# Designing a minibinder for a putative alkylmercury lyase

A proline, its rigid ring following a cysteine in a surface loop, marks this site on a putative alkylmercury lyase from Spirochaetota. The binder is an 85-residue miniprotein. All structures and binding effects here come from computation, not measurement.

Target, possibly a single domain: MGTMNITFLYFNGCPNSEPTLENLKTALAELNFDADLSIIEVKDPQQAASLGFLGSPSILVEGRDLETGRPPAGSAFSCRIYEIEGRRTGRLPKDYIKARLQSLAQTLG

Starting binder: DDEISVEIIIEFELKGLTKKKFEKAKARYANTGIEIYLDDNKVRFETEVIFDEDESPANIRKHVKKMIKIAYKIAAYFVKQVKNQ

Modelled complex:
């Protein structure tokens, strides 16, 4: 119920980052979540390691990766490939983001 | 089936490349999103991105051209490191 800290991580040149960020913003607005959104460009692999960047784009909710629900294990300075409902995708759909945010908010609260 | 996978793999043999020189050259291009490997005397570049099925062909073509251009630049740098040292 308090302000949720959300971090959007990407690298410059990732074609899926902007569509995913727009989906995240839309998901947050539709859920009417009180969120503090930080948008961070990851500039090199050392920064990727320090931030737990699992590839571009990634979303952290209170330090937990949106997809796995857990703190990131490892890092990668590359385009991230997600598997959602048996399909590979480079971007996160809005409805998927909404469902994951709701699930994580329930678990964290 | 509905997604578009763009994968670029470039592999070439480069004799005389030490591990120390490889790691230095790799670090120089670490911020490109192109994965760089060395196996024996073979240098390998890899990158993959998934587009949605409705992504415009022009955007895909732009991305492919950009990645090939970067990969070519990296390869030229690796070759130079062996010839100069």
């Amino acid at each position: 119920m308090g302000t949720m800290n959300i971090t959007f991580l990407y690298f410059n040149g990732c074609p899926n980052s902007e569509p995913t960020l727009e989906n995240l913003k839309t998901a947050l607005a539709e859920l009417n979540f009180d969120a503090d959104l930080s948008i961070i460009e990851v500039k090199d692999p050392q920064q990727a390691a320090s931030l737990g960047f699992l590839g571009s784009p990634s979303i952290l909710v209170e330090g937990r990766d949106l997809e796995t629900g857990r703190p990131p294990a490892g890092s990668a300075f590359s385009c991230r490939i997600y598997e959602i409902e048996g399909r590979r995708t480079g971007r996160l759909p809005k409805d998927y983001i909404k469902a994951r945010l709701q699930s994580l908010a329930q678990t964290l609260g | 089936d509905d997604e578009i996978s763009v994968e670029i793999i470039i592999e070439f043999e480069l004799k005389g490349l030490t591990k120390k020189k490889f790691e230095k050259a790799k670090a120089r291009y670490a911020n490109t999103g192109i994965e760089i490997y060395l196996d024996d005397n073979k240098v390998r570049f890899e990158t993959e991105v998934i587009f949605d099925e409705d992504e415009s062909p022009a955007n895909i073509r732009k991305h492919v051209k950009k990645m090939i251009k970067i990969a070519y630049k990296i390869a030229a740098y690796f070759v130079k490191q062996v010839k100069n040292q």

The binder's third strand lies against the target's Pro15, Cys79 and Ile81, with its second helix alongside. Every swap is in the binder, and each variant is compared with the baseline, the best design so far.

Variant 1. Met67Asn renders the binder far more potent in the prediction. Methionine, in the second helix, has no steady contact, whereas asparagine packs against the target's Gly13 and hydrogen-bonds to its backbone. Glycine leaves its backbone accessible, which probably suits a short amide. The binder also shifts, bringing its Thr32 and Ile34 onto target Ala76 and losing the salt bridge from its Asp52 to target Arg91. This becomes the baseline.

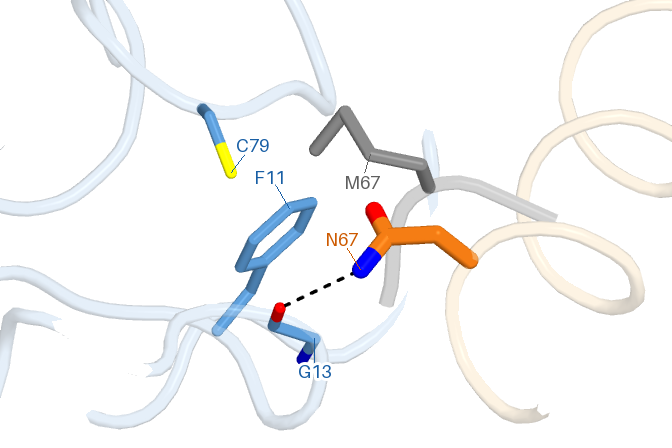
Met67Asn near target Phe11, Gly13 and Cys79, with the old binder overlaid on the new pose, the old side chain gray, the new one orange and target residues blue. In every panel, a dashed line is a polar contact in that particular model; the description keeps to bonds found in a majority of the models.

Variant 2. Engineered into the baseline, Asp1Gln, Glu48Trp, Lys66Asn and Lys73Leu loosen predicted binding. Tryptophan keeps the third strand against target Ile81 but cannot form glutamate's salt bridge with target Arg88. Position 66 loses its hydrogen bond to the target's Asn12 backbone, and position 73 slips from target Pro45. Gln1's packing on target Arg87 apparently does not compensate.

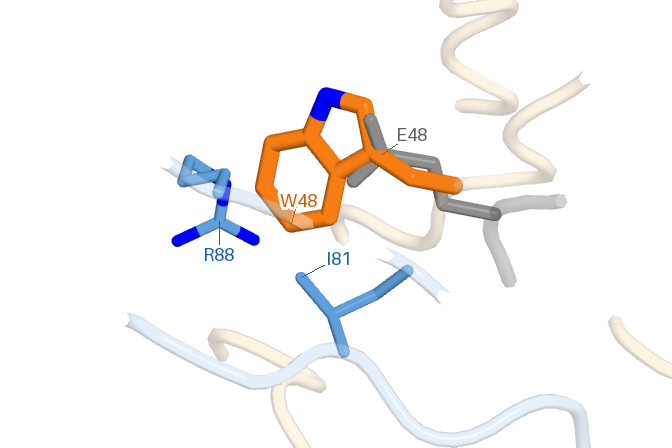
Glu48Trp beside target Ile81 and Arg88.

Variant 3. According to the prediction, Val49Phe makes the binder much worse at holding the target. Valine packs from the third strand against target Pro15 and Cys79; with phenylalanine, no reliable placement emerges. The ring may be too large for this space.

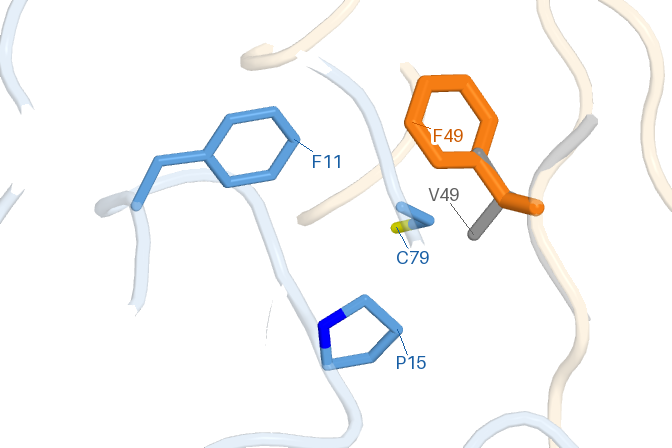
Val49Phe with target Phe11, Pro15 and Cys79.

Variant 4. When introduced together, Thr32Lys, His63Tyr and Asn67Glu severely impair modelled binding. In the baseline, Thr32 rests on the target's Ser75 and Ala76, His63 on its Pro15, and Asn67 bonds to its Gly13. The variant has no dependable pose, and no single swap can be blamed.

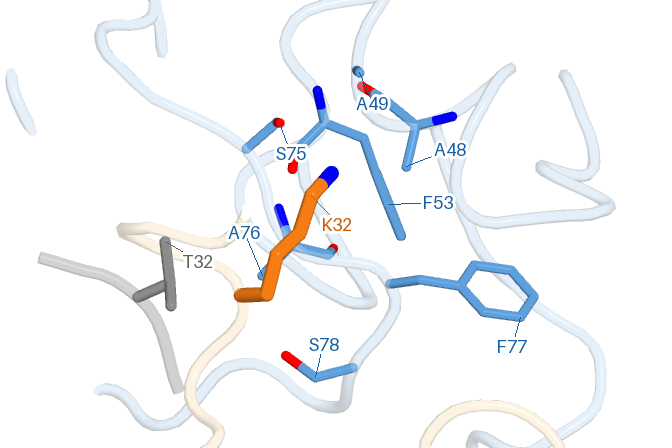
Thr32Lys overlaid on the earlier pose, near target Ser75, Ala76, Phe77 and Ser78.

Variant 5. Consider Thr32Ala, Ser56Thr and Asn67Leu. Predicted affinity falls sharply, again without a trustworthy pose. Alanine trims the loop side chain touching target Ser75 and Ala76, and leucine's side chain cannot hydrogen-bond to target Gly13. Either might matter, while Ser56 has no steady contact to lose.

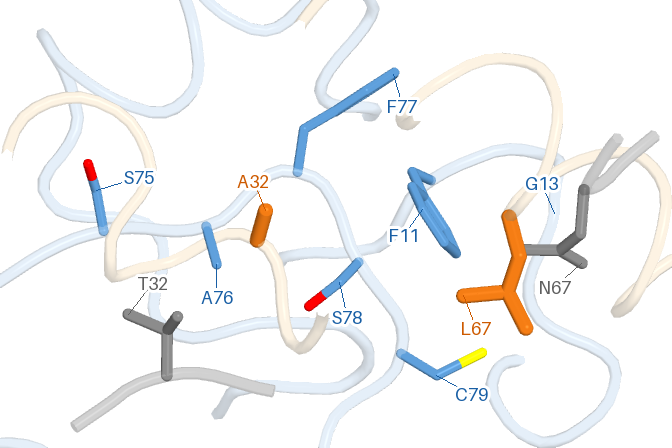
Thr32Ala and Asn67Leu overlaid on the earlier pose, near target Gly13, Ser75 and Ala76.

Variant 6. Bearing Arg28Lys, Thr32Leu and Ile70Thr, the binder is predicted to bind far less strongly. Arg28 only grazes the target, but helical Ile70 packs against target Phe11 and Phe77. The complex cannot be placed reliably, as with the earlier variants that replace Thr32.

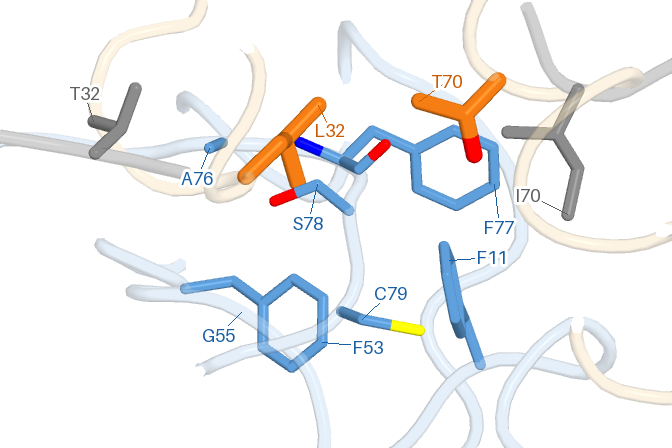
Thr32Leu and Ile70Thr overlaid on the earlier pose, near target Phe11, Ala76 and Phe77.

Variant 7. Val49Thr renders the binder far less potent in the model. Threonine still touches target Pro15 and Cys79, but the binder shifts, and its Thr32 and Ile34 leave target Ala76. Threonine resembles valine with a hydroxyl replacing one methyl, so this spot seems to need nonpolar character as well as the right size.

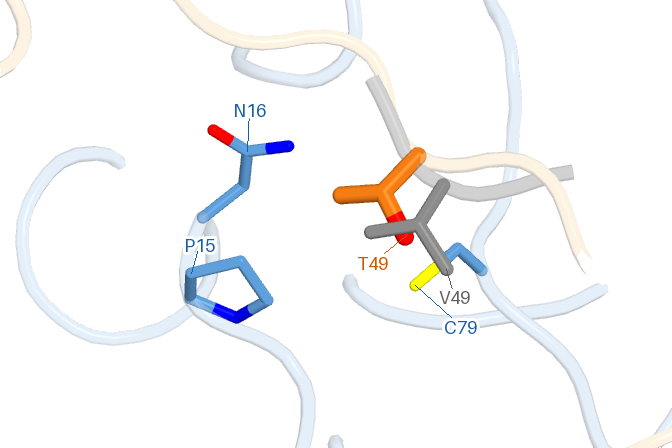
Val49Thr with target Pro15, Asn16 and Cys79.

Variant 8. Engineered into the baseline, Glu48Ala and Asn59Gly weaken computed binding. Alanine gives up the salt bridge to target Arg88 and hardly reaches target Ile81, while binder Lys66 loses its bond to target Asn12. Position 59 has no steady contact either way, though glycine could destabilize its helix.

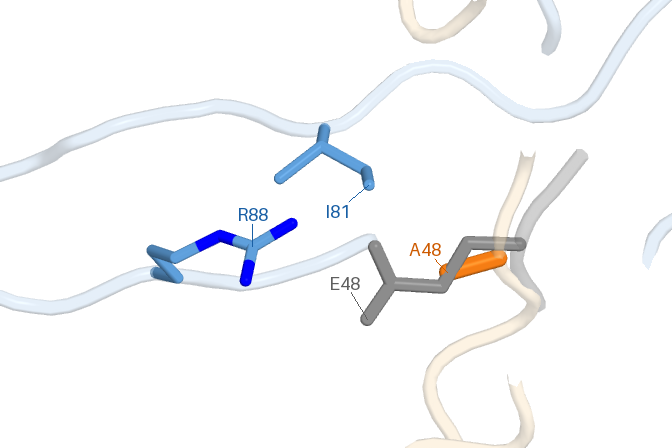
Glu48Ala beside target Ile81 and Arg88.

Variant 9. According to the prediction, Thr32Leu alone makes the binder much worse at holding the target. No credible pose remains, so this swap could by itself explain variant 6. With lysine and alanine also appearing in poor variants, threonine's compact, branched, polar side chain seems particularly suited to the target's Ser75 and Ala76.

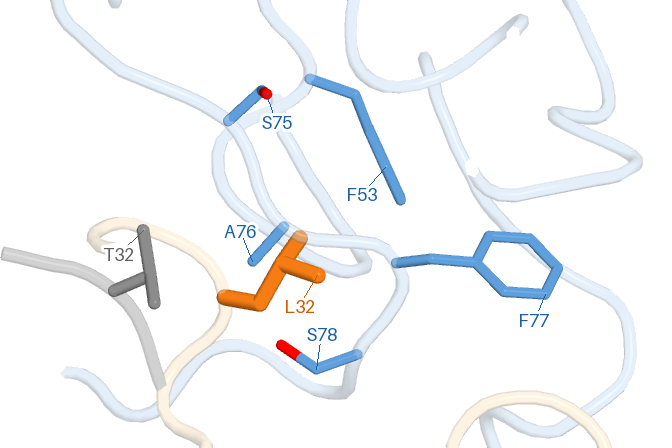
Thr32Leu overlaid on the earlier pose, near target Ser75, Ala76 and Phe77.

Variant 10. When introduced into the baseline, Tyr29Thr and Glu55Met impair predicted binding. Position 29 loses a faint contact with target Ser75, and position 55 trades one with target Arg91 for packing on target Pro15. The binder's Thr32 and Ile34 come off target Ala76, a rearrangement that may outweigh the new contacts.

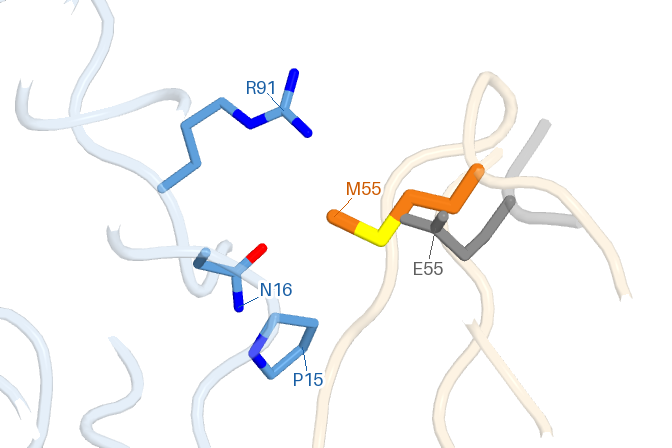
Glu55Met with target Pro15, Asn16 and Arg91.

Variant 11. Consider Asp1Glu, Glu48Asn and Lys73Phe. Modelled affinity is greatly lowered. Asn48 still packs on target Ile81, but offers target Arg88 a neutral hydrogen bond in place of a salt bridge. Phe73 only brushes target Pro45, where lysine packs, and Glu1 has no steady contact. Lost charge pairing is plausible but not isolated as the cause.

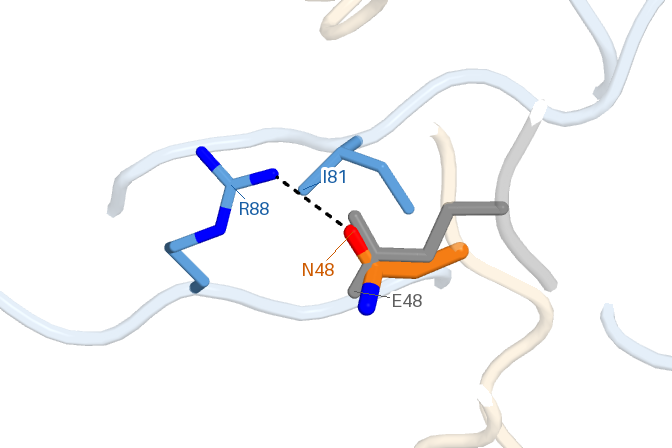
Glu48Asn beside target Ile81 and Arg88.

Variant 12. Bearing His63Tyr and Ile70Asn, the binder is predicted to bind more strongly. Histidine packs only on target Pro15, while the larger tyrosine also covers the target's Gly13 and Cys14. Asn70 keeps isoleucine's contacts with target Phe11 and Phe77. Broader loop coverage may explain the gain, although the swaps are not separated. Both enter the baseline.

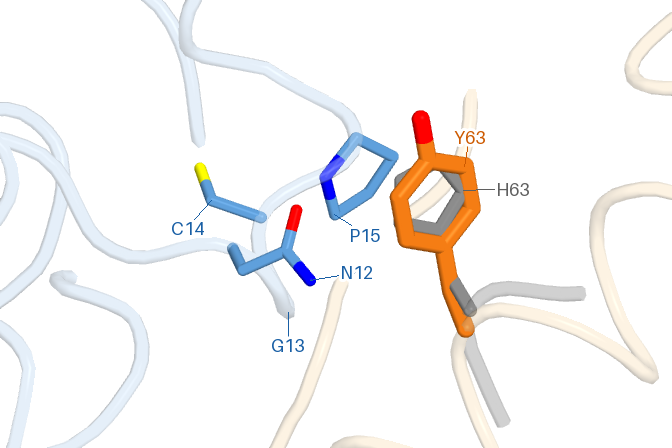
His63Tyr along target Asn12, Gly13, Cys14 and Pro15.

Variant 13. Val49Phe, made in the new baseline, renders the binder far less potent by prediction. The ring touches target Cys79 but loses valine's contact with target Pro15, again suggesting a space shaped for something smaller.

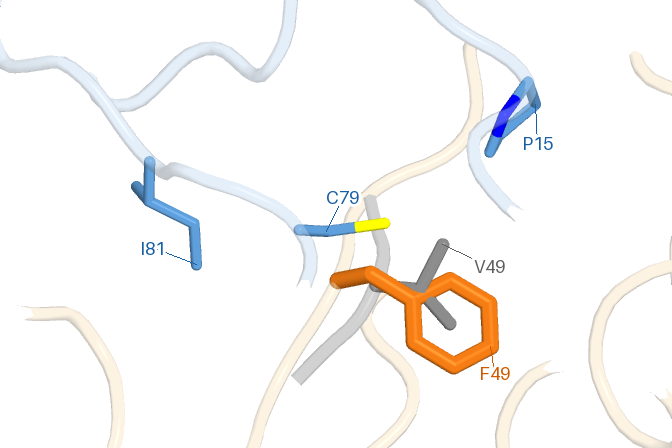
Val49Phe with target Pro15, Cys79 and Ile81.

Variant 14. Engineered into the baseline, Arg28Ile, Glu46Val and Ile74Asp tighten predicted binding. Asp74, in the second helix, retains packing on target Phe77 and adds a hydrogen bond to its backbone, something isoleucine's side chain cannot do. Position 28 keeps its backbone bond to target Ser75, and position 46 has no steady contact. Binder Asn31 also gains a bond to the target's Ala73 backbone. The credit is shared, and all three swaps carry forward.

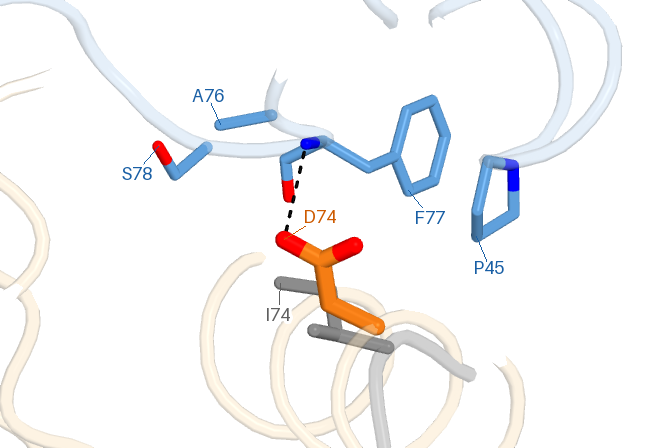
Ile74Asp near target Pro45, Ala76, Phe77 and Ser78.

Variant 15. According to the prediction, Lys66Ile with Asn84Lys makes the binder about as good at holding the target as before. Isoleucine stays on target Gly13 but drops lysine's hydrogen bond and packing with target Asn12, which thus seem dispensable. Position 84 has no steady contact. The baseline stands.

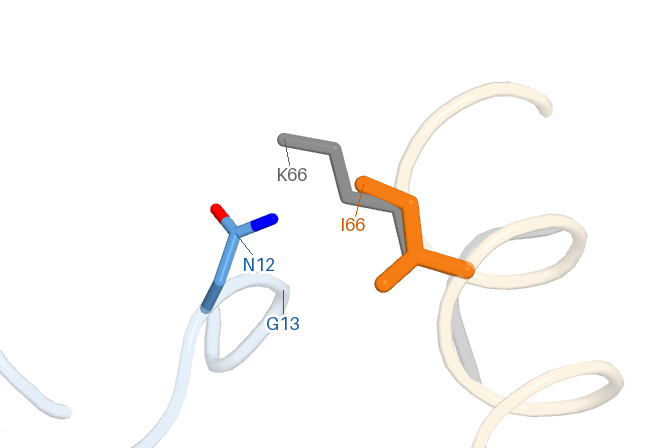
Lys66Ile beside target Asn12 and Gly13.

Variant 16. When introduced into the first helix, Ala30Leu has little effect on computed binding and is not kept. Both side chains merely skim target Ala73 and Gly74, so the added bulk probably finds nothing to fill.

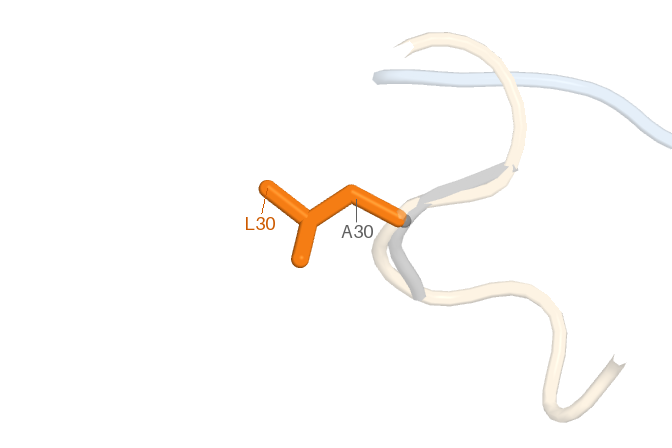
Ala30Leu, with no target residue close enough to be drawn.

Variant 17. Consider Glu3Pro and Ala30Lys. Predicted affinity stays about level, and the baseline is unchanged. Proline gives up glutamate's hydrogen bond and packing with target Thr89, while Lys30 only brushes target Ala73, Gly74 and Ser75. Both positions appear peripheral.

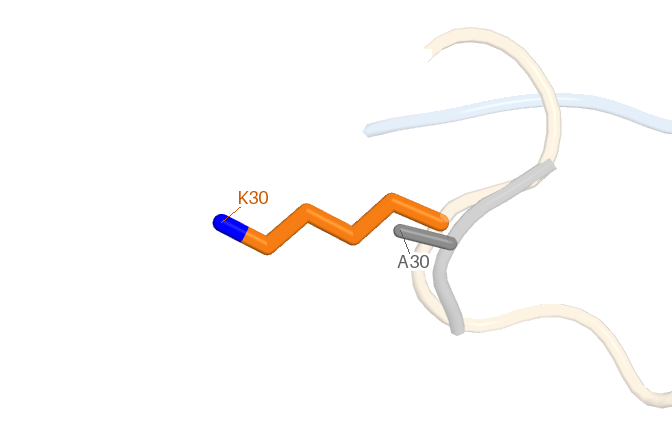
Ala30Lys, with no target residue near enough to be shown.

Variant 18. Bearing Glu3Ser, Glu48Lys, Phe51Tyr and Lys80Arg, the binder is expected to bind far less strongly. Lys48 puts a positive charge beside target Arg88, probably turning attraction into repulsion, though the other swaps may contribute. Ser3 loses the bond to target Thr89, Tyr51 stays on target Pro15, and Arg80 has no steady contact.

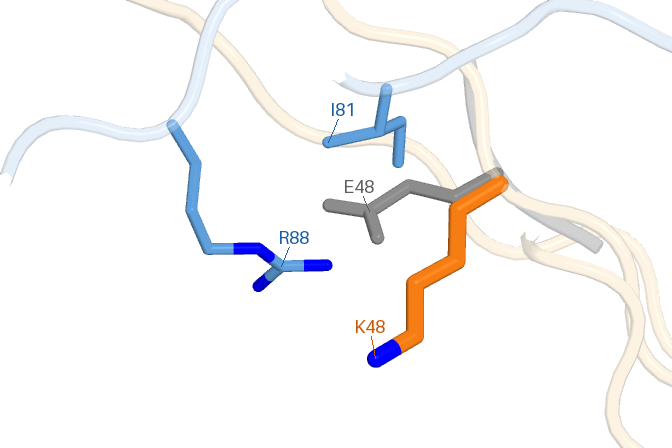
Glu48Lys beside target Ile81 and Arg88.

Variant 19. Ile34Val, Glu53Pro, Lys66Ile and Lys80Asn render the binder more potent in the prediction. Val34 touches target Ala76 and Ser78 more lightly than isoleucine, Ile66 keeps target Gly13 but releases Asn12, and Pro53 and Asn80 have no steady contact. These contacts do not explain the gain, although proline might stiffen its loop. All four swaps are kept.

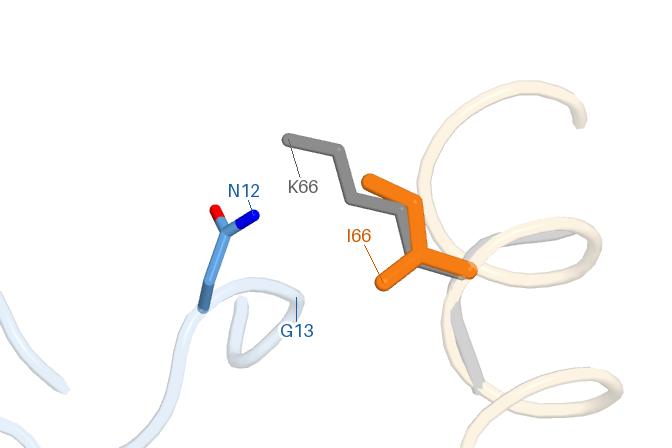
Lys66Ile next to target Asn12 and Gly13.

Variant 19 is the best design overall, combining the swaps of variants 1, 12, 14 and 19. It is predicted to bind far better than the starting binder, with a confidently modelled interface.

Final binder: DDEISVEIIIEFELKGLTKKKFEKAKAIYANTGVEIYLDDNKVRFVTEVIFDPDESPANIRKYVKINIKNAYKDAAYFVNQVKNQ

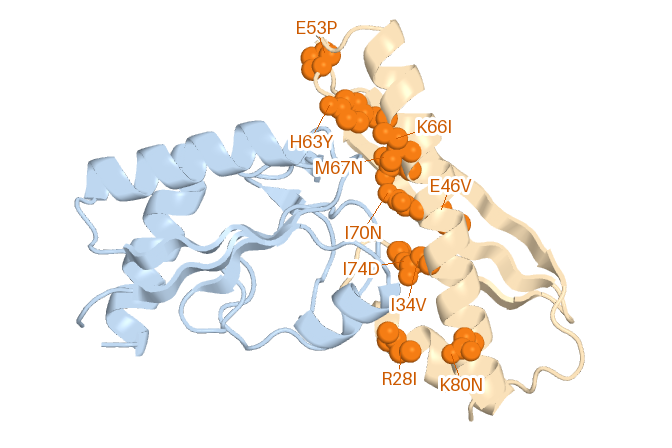
The final complex, with the target pale blue, the binder pale orange and side chains that differ from the start as orange spheres.

The predictions favor a binder whose third strand carries a small nonpolar valine at 49 against target Pro15 and Cys79, and a glutamate at 48 paired with target Arg88. Beside them, binder Ile50 and Phe51 provide hydrophobic packing, and the Ile50 backbone bonds to target Asn16. In the loop, they favor threonine at 32 against target Ser75 and Ala76.

Along the second helix, they favor short polar side chains that reach the target's backbone: Asn67 to its Gly13, Asn70 to its Asn12 and Asp74 to its Phe77, with an aromatic Tyr63 covering the loop around its Pro15. Of these, only Asn67 is tested alone. The predictions disfavor bulk or polarity at 49, leucine and probably other replacements at 32, and loss of the negative charge at 48, although that last change never occurs in isolation.